The target is a resolvase/invertase-type recombinase catalytic domain-containing protein.

Target sequence: MRAICFIQEVKSGDLTMRQQILICRKALRKLRWPCVQEVYAQAGTEDQPLSLRPGMADLLRAAADGEADVLIVVDAEHLHCGRPELEGLIASLLCYGIHTFGVKCGWIEPGGRHWMALPNYDSEV

Starting binder sequence: SPEEEFEKYQEEAIKKGWKELNEFLKKYKKAKKEDKEKVFNEYLKKTKEARDEYNRVKEEYEKAVA

The two are predicted to dock like this:
Amino acid sequence: MRAICFIQEVKSGDLTMRQQILICRKALRKLRWPCVQEVYAQAGTEDQPLSLRPGMADLLRAAADGEADVLIVVDAEHLHCGRPELEGLIASLLCYGIHTFGVKCGWIEPGGRHWMALPNYDSEV
Amino acid sequence: SPEEEFEKYQEEAIKKGWKELNEFLKKYKKAKKEDKEKVFNEYLKKTKEARDEYNRVKEEYEKAVA
Repeated sequence: MRAICFIQEVKSGDLTMRQQILICRKALRKLRWPCVQEVYAQAGTEDQPLSLRPGMADLLRAAADGEADVLIVVDAEHLHCGRPELEGLIASLLCYGIHTFGVKCGWIEPGGRHWMALPNYDSEV
Repeated sequence: SPEEEFEKYQEEAIKKGWKELNEFLKKYKKAKKEDKEKVFNEYLKKTKEARDEYNRVKEEYEKAVA
């Protein structure tokens, strides 16, 4: 699978940007999935809507060009967004044949158990 | 209250962001090869402007509740 990494840095998270990069790269090597792009969002951007964060446009362009098969993150919570936004991203990427994989949690699917570990900003979604 | 107003703003910003994202993906996929870079750069500029506006509104909210 051709993989894109998306790394959200936060100042007081459990993992630094470097730690997240190394975790994702190690997993990609074990899975033998080529990394075609690494995309980063710096600390201070995690409060922004997910669609507006730095690097998201590059991820979406790669999706539209059919250049990737999987988005890889360390865990679902490392996108630092609520469930409605995470579901929106995953659904949008699936329209282009891109699945989402968490190194620590496995495949991330709409309505999966890993959604329950995220902050719920809107229970109506 | 300032909290409720900002929460409403956040919800609208998220909805608008997804709408514009989907419009970009459709336009980009249909664009000619020589035009794709222009379509991408235009979207990148729009997202930067939207991001700057969001940060400005958030800063105003933070001052109001400080």

Every structure and outcome described here comes from computation, and none has been measured in an experiment.

## Candidate 1: Phe40→Glu and Tyr54→Lys

Both mutations fall in the binder's second helix. Phe40 rests against the target's Ala57, Asp58 and Arg61, while Tyr54 lies against target Gln48 and Pro49 and hydrogen-bonds to the backbone of Asp47.

The pair is predicted to diminish binding sharply relative to the parent, the best design so far, which here is the starting sequence. No reliable bound structure emerges. Trading broad aromatic rings for flexible, charged side chains probably costs packing, but the two effects cannot be separated.

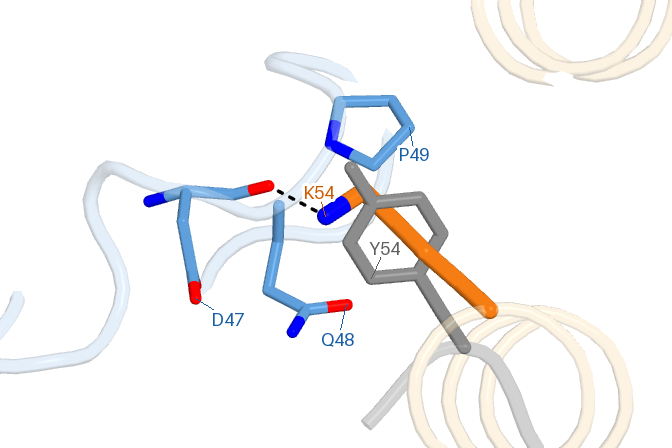
Tyr54→Lys beside target Asp47, Gln48 and Pro49, with the old side chain in gray, the new one in orange and target residues in blue. Each close-up shows one of several predicted models, with close polar atoms joined by dashes; the discussion ignores those that don't recur across predictions.

## Candidate 2: Tyr28→Phe

Tyr28, in the binder's first helix, contacts the target's Arg61, Ala64 and Asp65 and hydrogen-bonds to that aspartate. Phenylalanine is the same ring without the hydroxyl.

This mutation is predicted to diminish binding greatly. The new complex is too uncertain to inspect, but so small a chemical change suggests that the hydrogen bond matters.

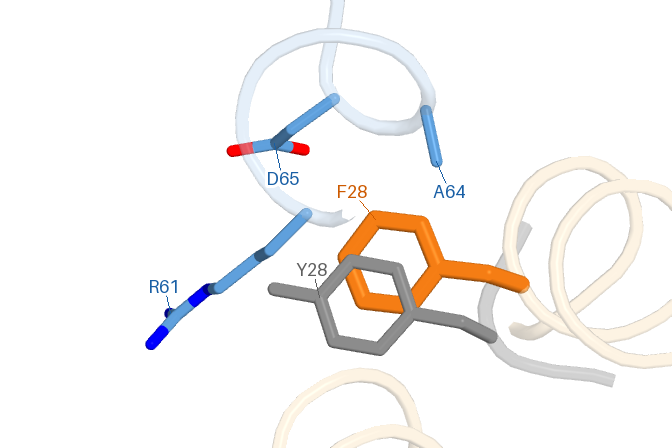
Tyr28→Phe with target Arg61, Ala64 and Asp65.

## Candidate 3: Ala13→Leu and Phe24→Ile

On the binder's first helix, Ala13 only grazes target Pro49, and Phe24 brushes target Leu60 and Arg61.

Together the mutations diminish predicted binding, so the parent stays. The binder cannot be placed reliably, which leaves it unclear whether the bulkier leucine, the lost ring or both are responsible.

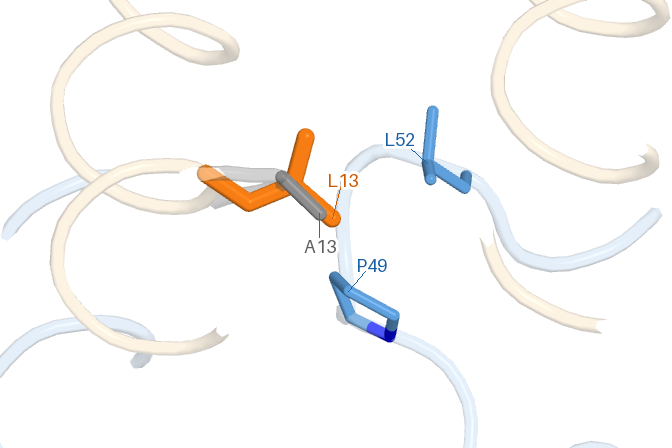
Ala13→Leu near target Pro49 and Leu52.

## Candidate 4: Glu34→Ala

Glu34, in the binder's second helix, makes no lasting contact with the target.

Predicted binding is essentially unchanged, and the mutation is not kept. Alanine also stays clear of the target, so the charge here seems to matter little.

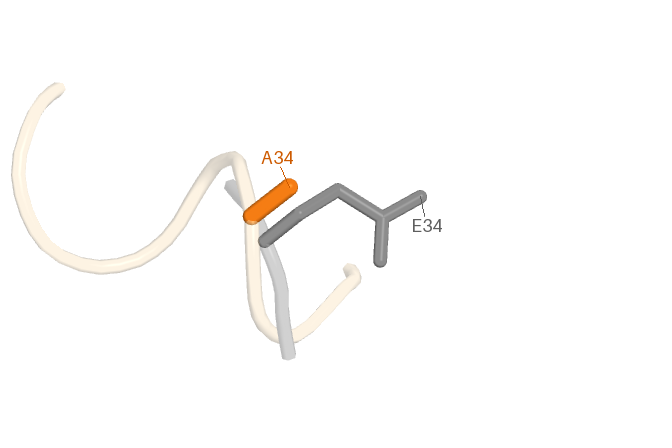
Glu34→Ala, with no target residue close enough to draw.

## Candidate 5: Lys29→Tyr and Asn55→His

Lys29, in the binder's first helix, just reaches target Tyr96. Asn55, in the second, hydrogen-bonds to target Gln48.

The combination is predicted to diminish binding severely and is dropped. It yields no dependable complex. Either new ring might crowd the target, or histidine might disrupt the hydrogen bond.

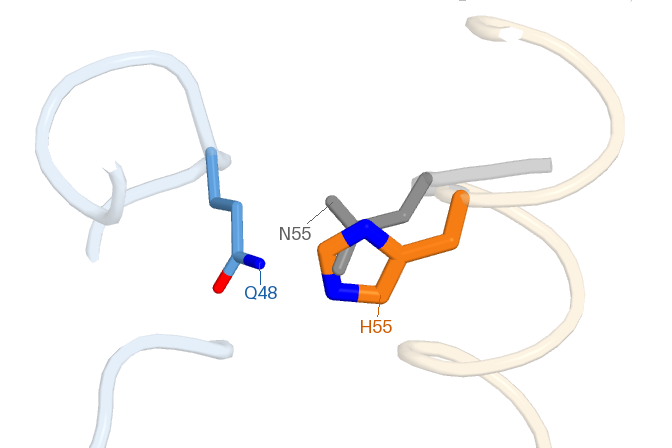
Asn55→His beside target Gln48.

## Candidate 6: Tyr28→Met

Flexible methionine replaces the binder tyrosine that lies against target Arg61 and Ala64 and hydrogen-bonds to Asp65.

Predicted binding diminishes, and Tyr28 stays. Like phenylalanine, methionine has no hydroxyl to offer Asp65, a plausible shared cause. Without a trustworthy structure, it is unclear why methionine costs less.

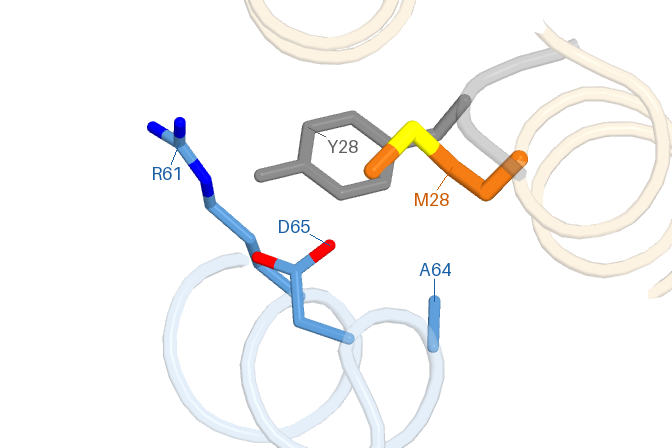
Tyr28→Met with target Arg61, Ala64 and Asp65.

## Candidate 7: Asn55→Asp

The binder's Asn55 hydrogen-bonds to target Gln48. Aspartate has nearly the same shape but carries a negative charge.

The mutation is predicted to boost binding greatly, and this candidate becomes the parent. Asp55 keeps the hydrogen bond, while binder Arg51, a helical turn away, gains contacts with target Leu52, Arg53 and Pro54. The carboxylate may accept a stronger hydrogen bond from glutamine, and may also steady the positively charged Arg51 against the target.

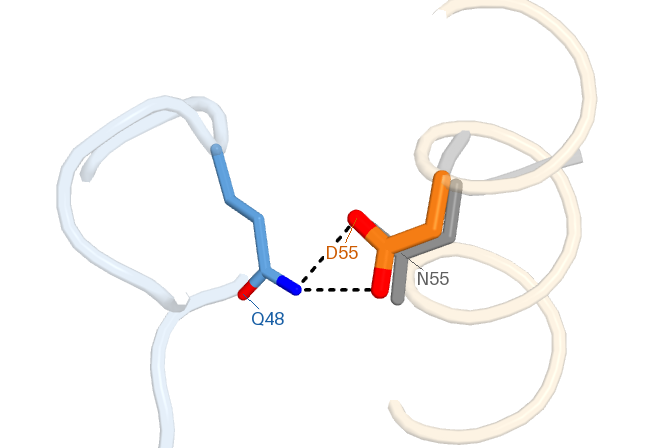
Asn55→Asp beside target Gln48.

## Candidate 8: Gln10→Glu

Gln10 sits in the binder's first helix without a consistent partner on the target.

The change leaves predicted binding about level and is not carried forward. Glu10 skims target Asp47, probably too lightly for the like charges to matter.

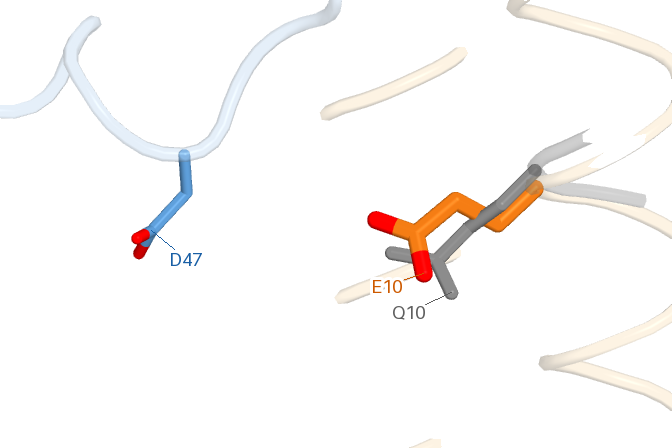
Gln10→Glu near target Asp47.

## Candidate 9: Lys45→Ala and Glu62→Lys

Neither Lys45 nor Glu62, both in the binder's second helix, is in regular contact with the target.

The pair is predicted to boost binding, and both mutations enter the parent. The new residues also stay off the target, so contacts do not explain the gain. Alanine may stabilize the helix, or the charge reversal may act at a distance, but this candidate cannot distinguish the two.

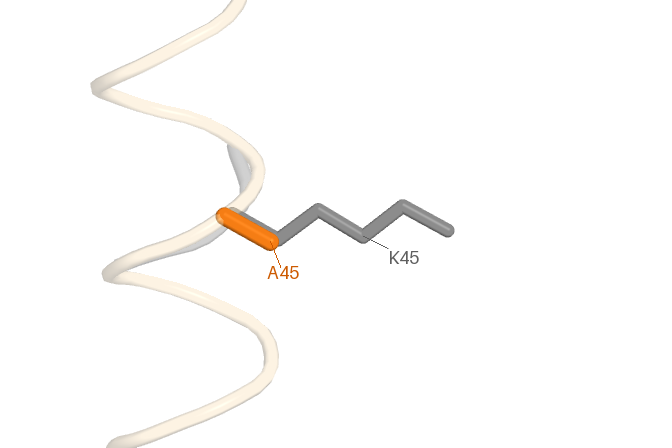
Lys45→Ala, with no target residue near enough to show.

## Candidate 10: Ala50→Ile

Ala50, in the binder's second helix, sets its methyl group against target Leu52.

Isoleucine is predicted to diminish binding and is not kept. It still meets Leu52, as binder Thr47 now does, but binder Trp18 loses contact with target Leu50. The larger, branched side chain may shift the binder enough to loosen packing elsewhere.

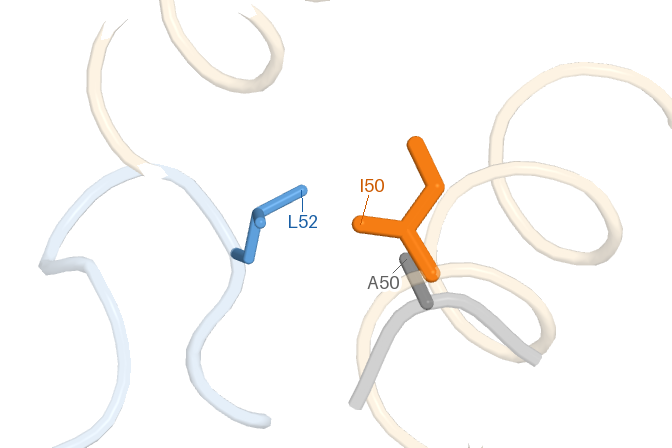
Ala50→Ile beside target Leu52.

## Candidate 11: Phe40→Tyr

This mutation adds a hydroxyl to the binder ring that covers target Ala57, Asp58 and Arg61.

Predicted binding diminishes, so Phe40 remains. Tyr40 keeps those contacts and adds a hydrogen bond to Asp58, yet binder Trp18 again parts from target Leu50. A new hydrogen bond need not be a net gain: this one may not repay the cost of displacing water and adjusting the fit.

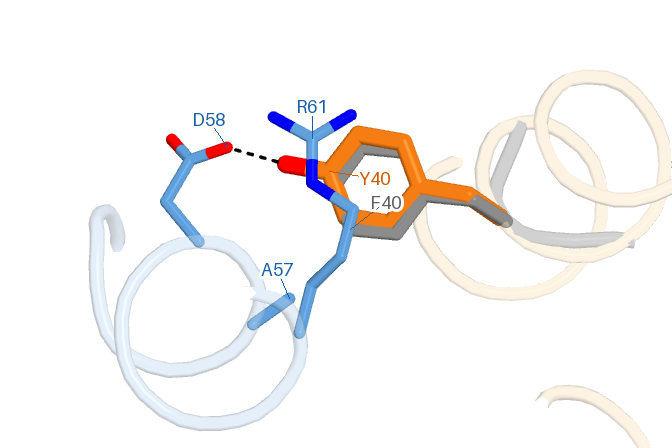
Phe40→Tyr with target Ala57, Asp58 and Arg61.

## Candidate 12: Ala13→Tyr and Leu21→Val

In the binder's first helix, Ala13 makes glancing contact with target Pro49, and Leu21 leans on target Leu60.

These mutations are predicted to diminish binding, and neither is retained. Tyr13 and binder Thr47 now reach target Leu52, while Val21 still meets Leu60. Valine's shorter reach and weaker preference for helices could be responsible, as could tyrosine's bulk.

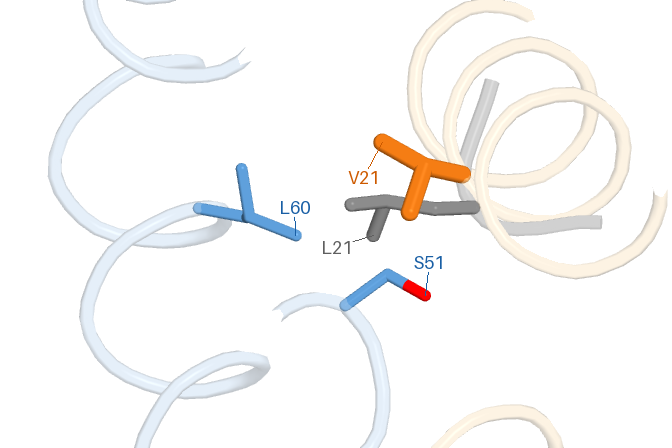
Leu21→Val with target Ser51 and Leu60.

## Candidate 13: Tyr28→Ala

Alanine replaces the binder's Tyr28, which spans target Arg61, Ala64 and Asp65.

Predicted binding diminishes steeply, and the parent stands. No credible bound arrangement is found. A methyl group presumably supplies neither the ring's packing nor the hydrogen bond to Asp65.

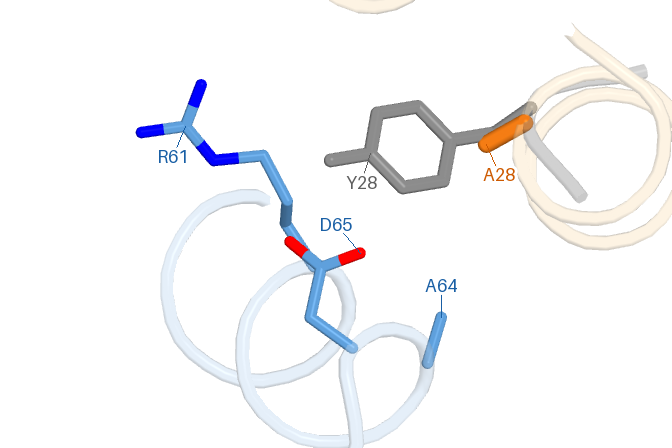
Tyr28→Ala laid onto the parent's pose, with target Arg61, Ala64 and Asp65.

## Candidate 14: Phe40→Lys

A positive charge takes the place of binder Phe40, which lies over target Ala57, Asp58 and Arg61.

The swap is predicted to diminish binding greatly and is discarded. The binder's placement is uncertain. Lysine could in principle pair with Asp58, but it lacks a flat nonpolar face and may be repelled by Arg61.

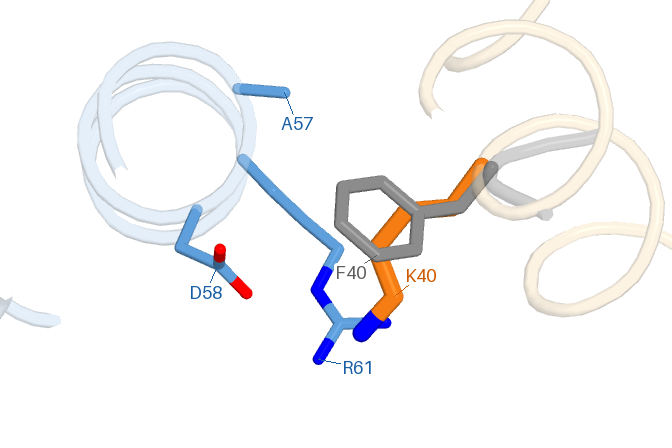
Phe40→Lys laid onto the parent's pose, with target Ala57, Asp58 and Arg61.

## Candidate 15: Lys62→Glu

The binder's Lys62, which has no persistent target contact, reverts to glutamate while Ala45 stays.

The reversal diminishes predicted binding, so Lys62 is kept and likely contributes to the gain in candidate 9. Glu62 does not engage the target either, though binder Trp18 loses target Leu50. Longer-range electrostatics, perhaps involving target Asp47, could explain the preference.

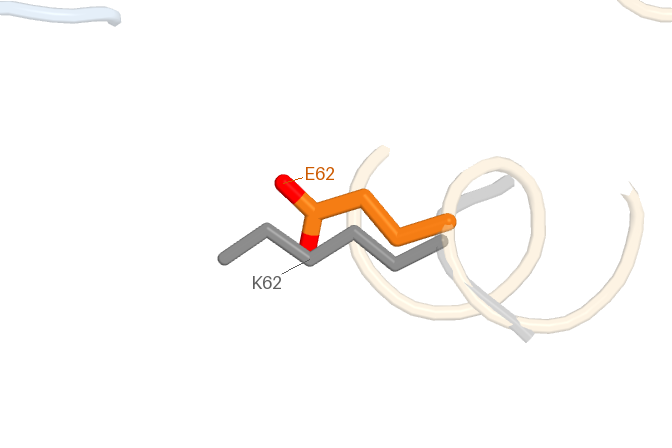
Lys62→Glu, with no target residue close enough to draw.

## Candidate 16: Leu25→Ala

Leu25, in the binder's first helix, presses against target Leu60 and Tyr96.

Trimming it to alanine is predicted to boost binding, giving a new parent. Ala25 still touches both partners. Binder Trp18 gains contact with target Glu85, and binder Leu21 with target Ser51 and Met56, while binder Lys58 loses its packing against target Asp47 but keeps their salt bridge. The smaller side chain probably lets the helix settle closer.

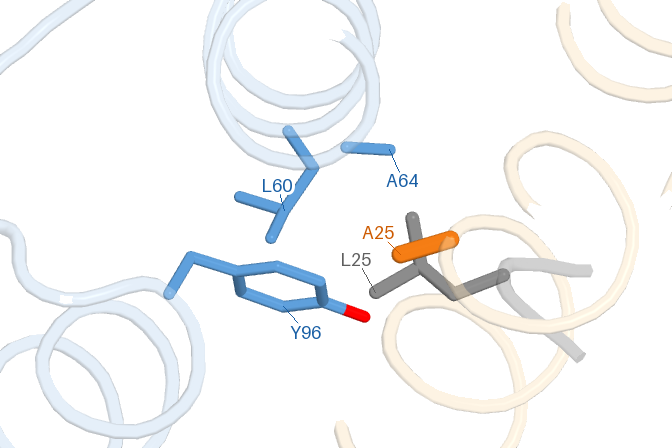
Leu25→Ala with target Leu60, Ala64 and Tyr96.

## Candidate 17: Tyr28→Leu

Leucine replaces binder Tyr28, which still contacts target Arg61 and Ala64 and hydrogen-bonds to Asp65.

The mutation is predicted to diminish binding and is set aside. Leu28 reaches only Arg61, and a new salt bridge from binder Glu37 to that arginine apparently cannot compensate. Every replacement tried here lacks the hydroxyl, a likely common cause, though that does not explain why the losses differ in size.

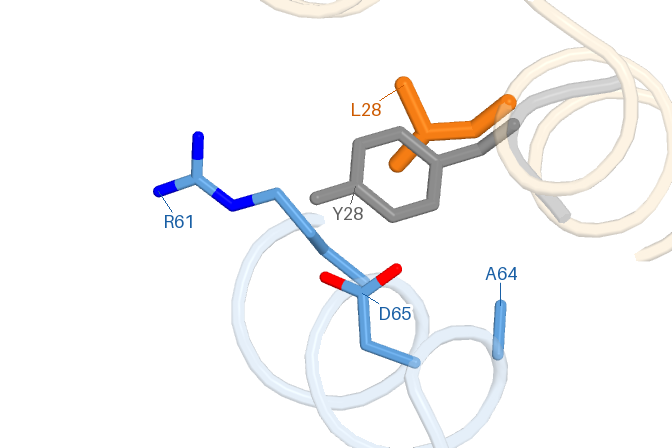
Tyr28→Leu with target Arg61, Ala64 and Asp65.

## Candidate 18: Phe40→Ile and Arg51→Lys

Binder Phe40 covers target Ala57, Asp58 and Arg61. Binder Arg51 runs along target Gln48, Leu52, Arg53 and Pro54 and hydrogen-bonds to the Leu52 backbone.

Although each mutation preserves charge, together they are predicted to diminish binding sharply. No reliable complex results. Isoleucine lacks the flat ring and lysine the flat guanidinium group, so shape may matter at either site or both.

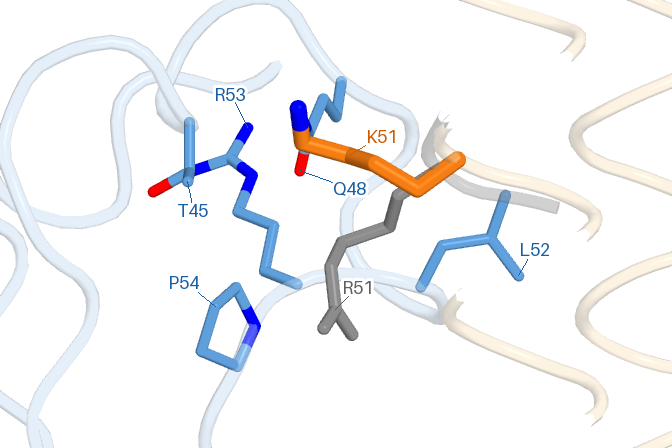
Arg51→Lys laid onto the parent's pose, with target Thr45, Gln48, Leu52, Arg53 and Pro54.

## The resulting design

Candidate 16 is the best overall. It carries Leu25→Ala, Lys45→Ala, Asn55→Asp and Glu62→Lys, which together are predicted to boost binding greatly over the start, and its interface is modelled with confidence.

Final binder sequence: SPEEEFEKYQEEAIKKGWKELNEFAKKYKKAKKEDKEKVFNEYLAKTKEARDEYDRVKEEYKKAVA

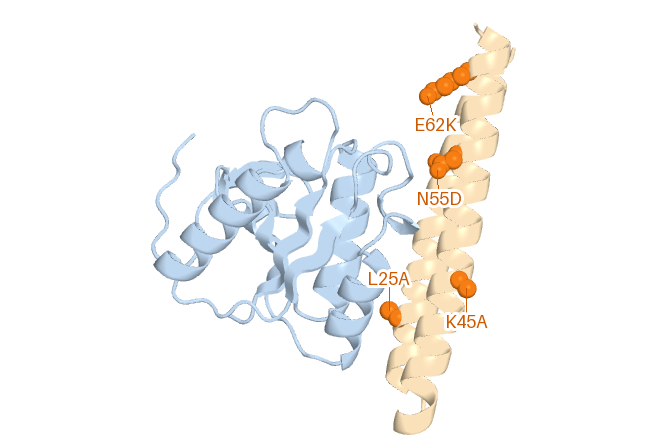
The whole final complex, with the target in pale blue, the binder in pale orange and side chains that differ from the start as orange spheres.

## What this target wants

On the binder's first helix, the predictions favor a largely nonpolar face. Ile14 and Trp18 cover the target around Pro49, Glu85 and Leu89, while Leu21, Phe24 and Ala25 meet the region around Leu60, and Asn22 hydrogen-bonds to target Ser92. Of these, only position 25 is tested alone, and there small alanine is preferred to leucine.

Around target Arg61, they favor aromatic binder residues: tyrosine at 28, hydrogen-bonded to target Asp65, and phenylalanine at 40. Along the target's stretch from Asp47 to Pro54, the favored binder offers a small Ala50, backbone hydrogen bonds from Arg51 and Tyr54, an acidic Asp55 for Gln48 and a basic Lys58 for Asp47. Away from the interface, lysine is preferred to glutamate at binder position 62.

The predictions argue against replacing the binder's Tyr28 or Phe40, or adding branched bulk at 50. They also caution against judging a mutation by its new contacts alone, since an added hydrogen bond or salt bridge can accompany weaker predicted binding.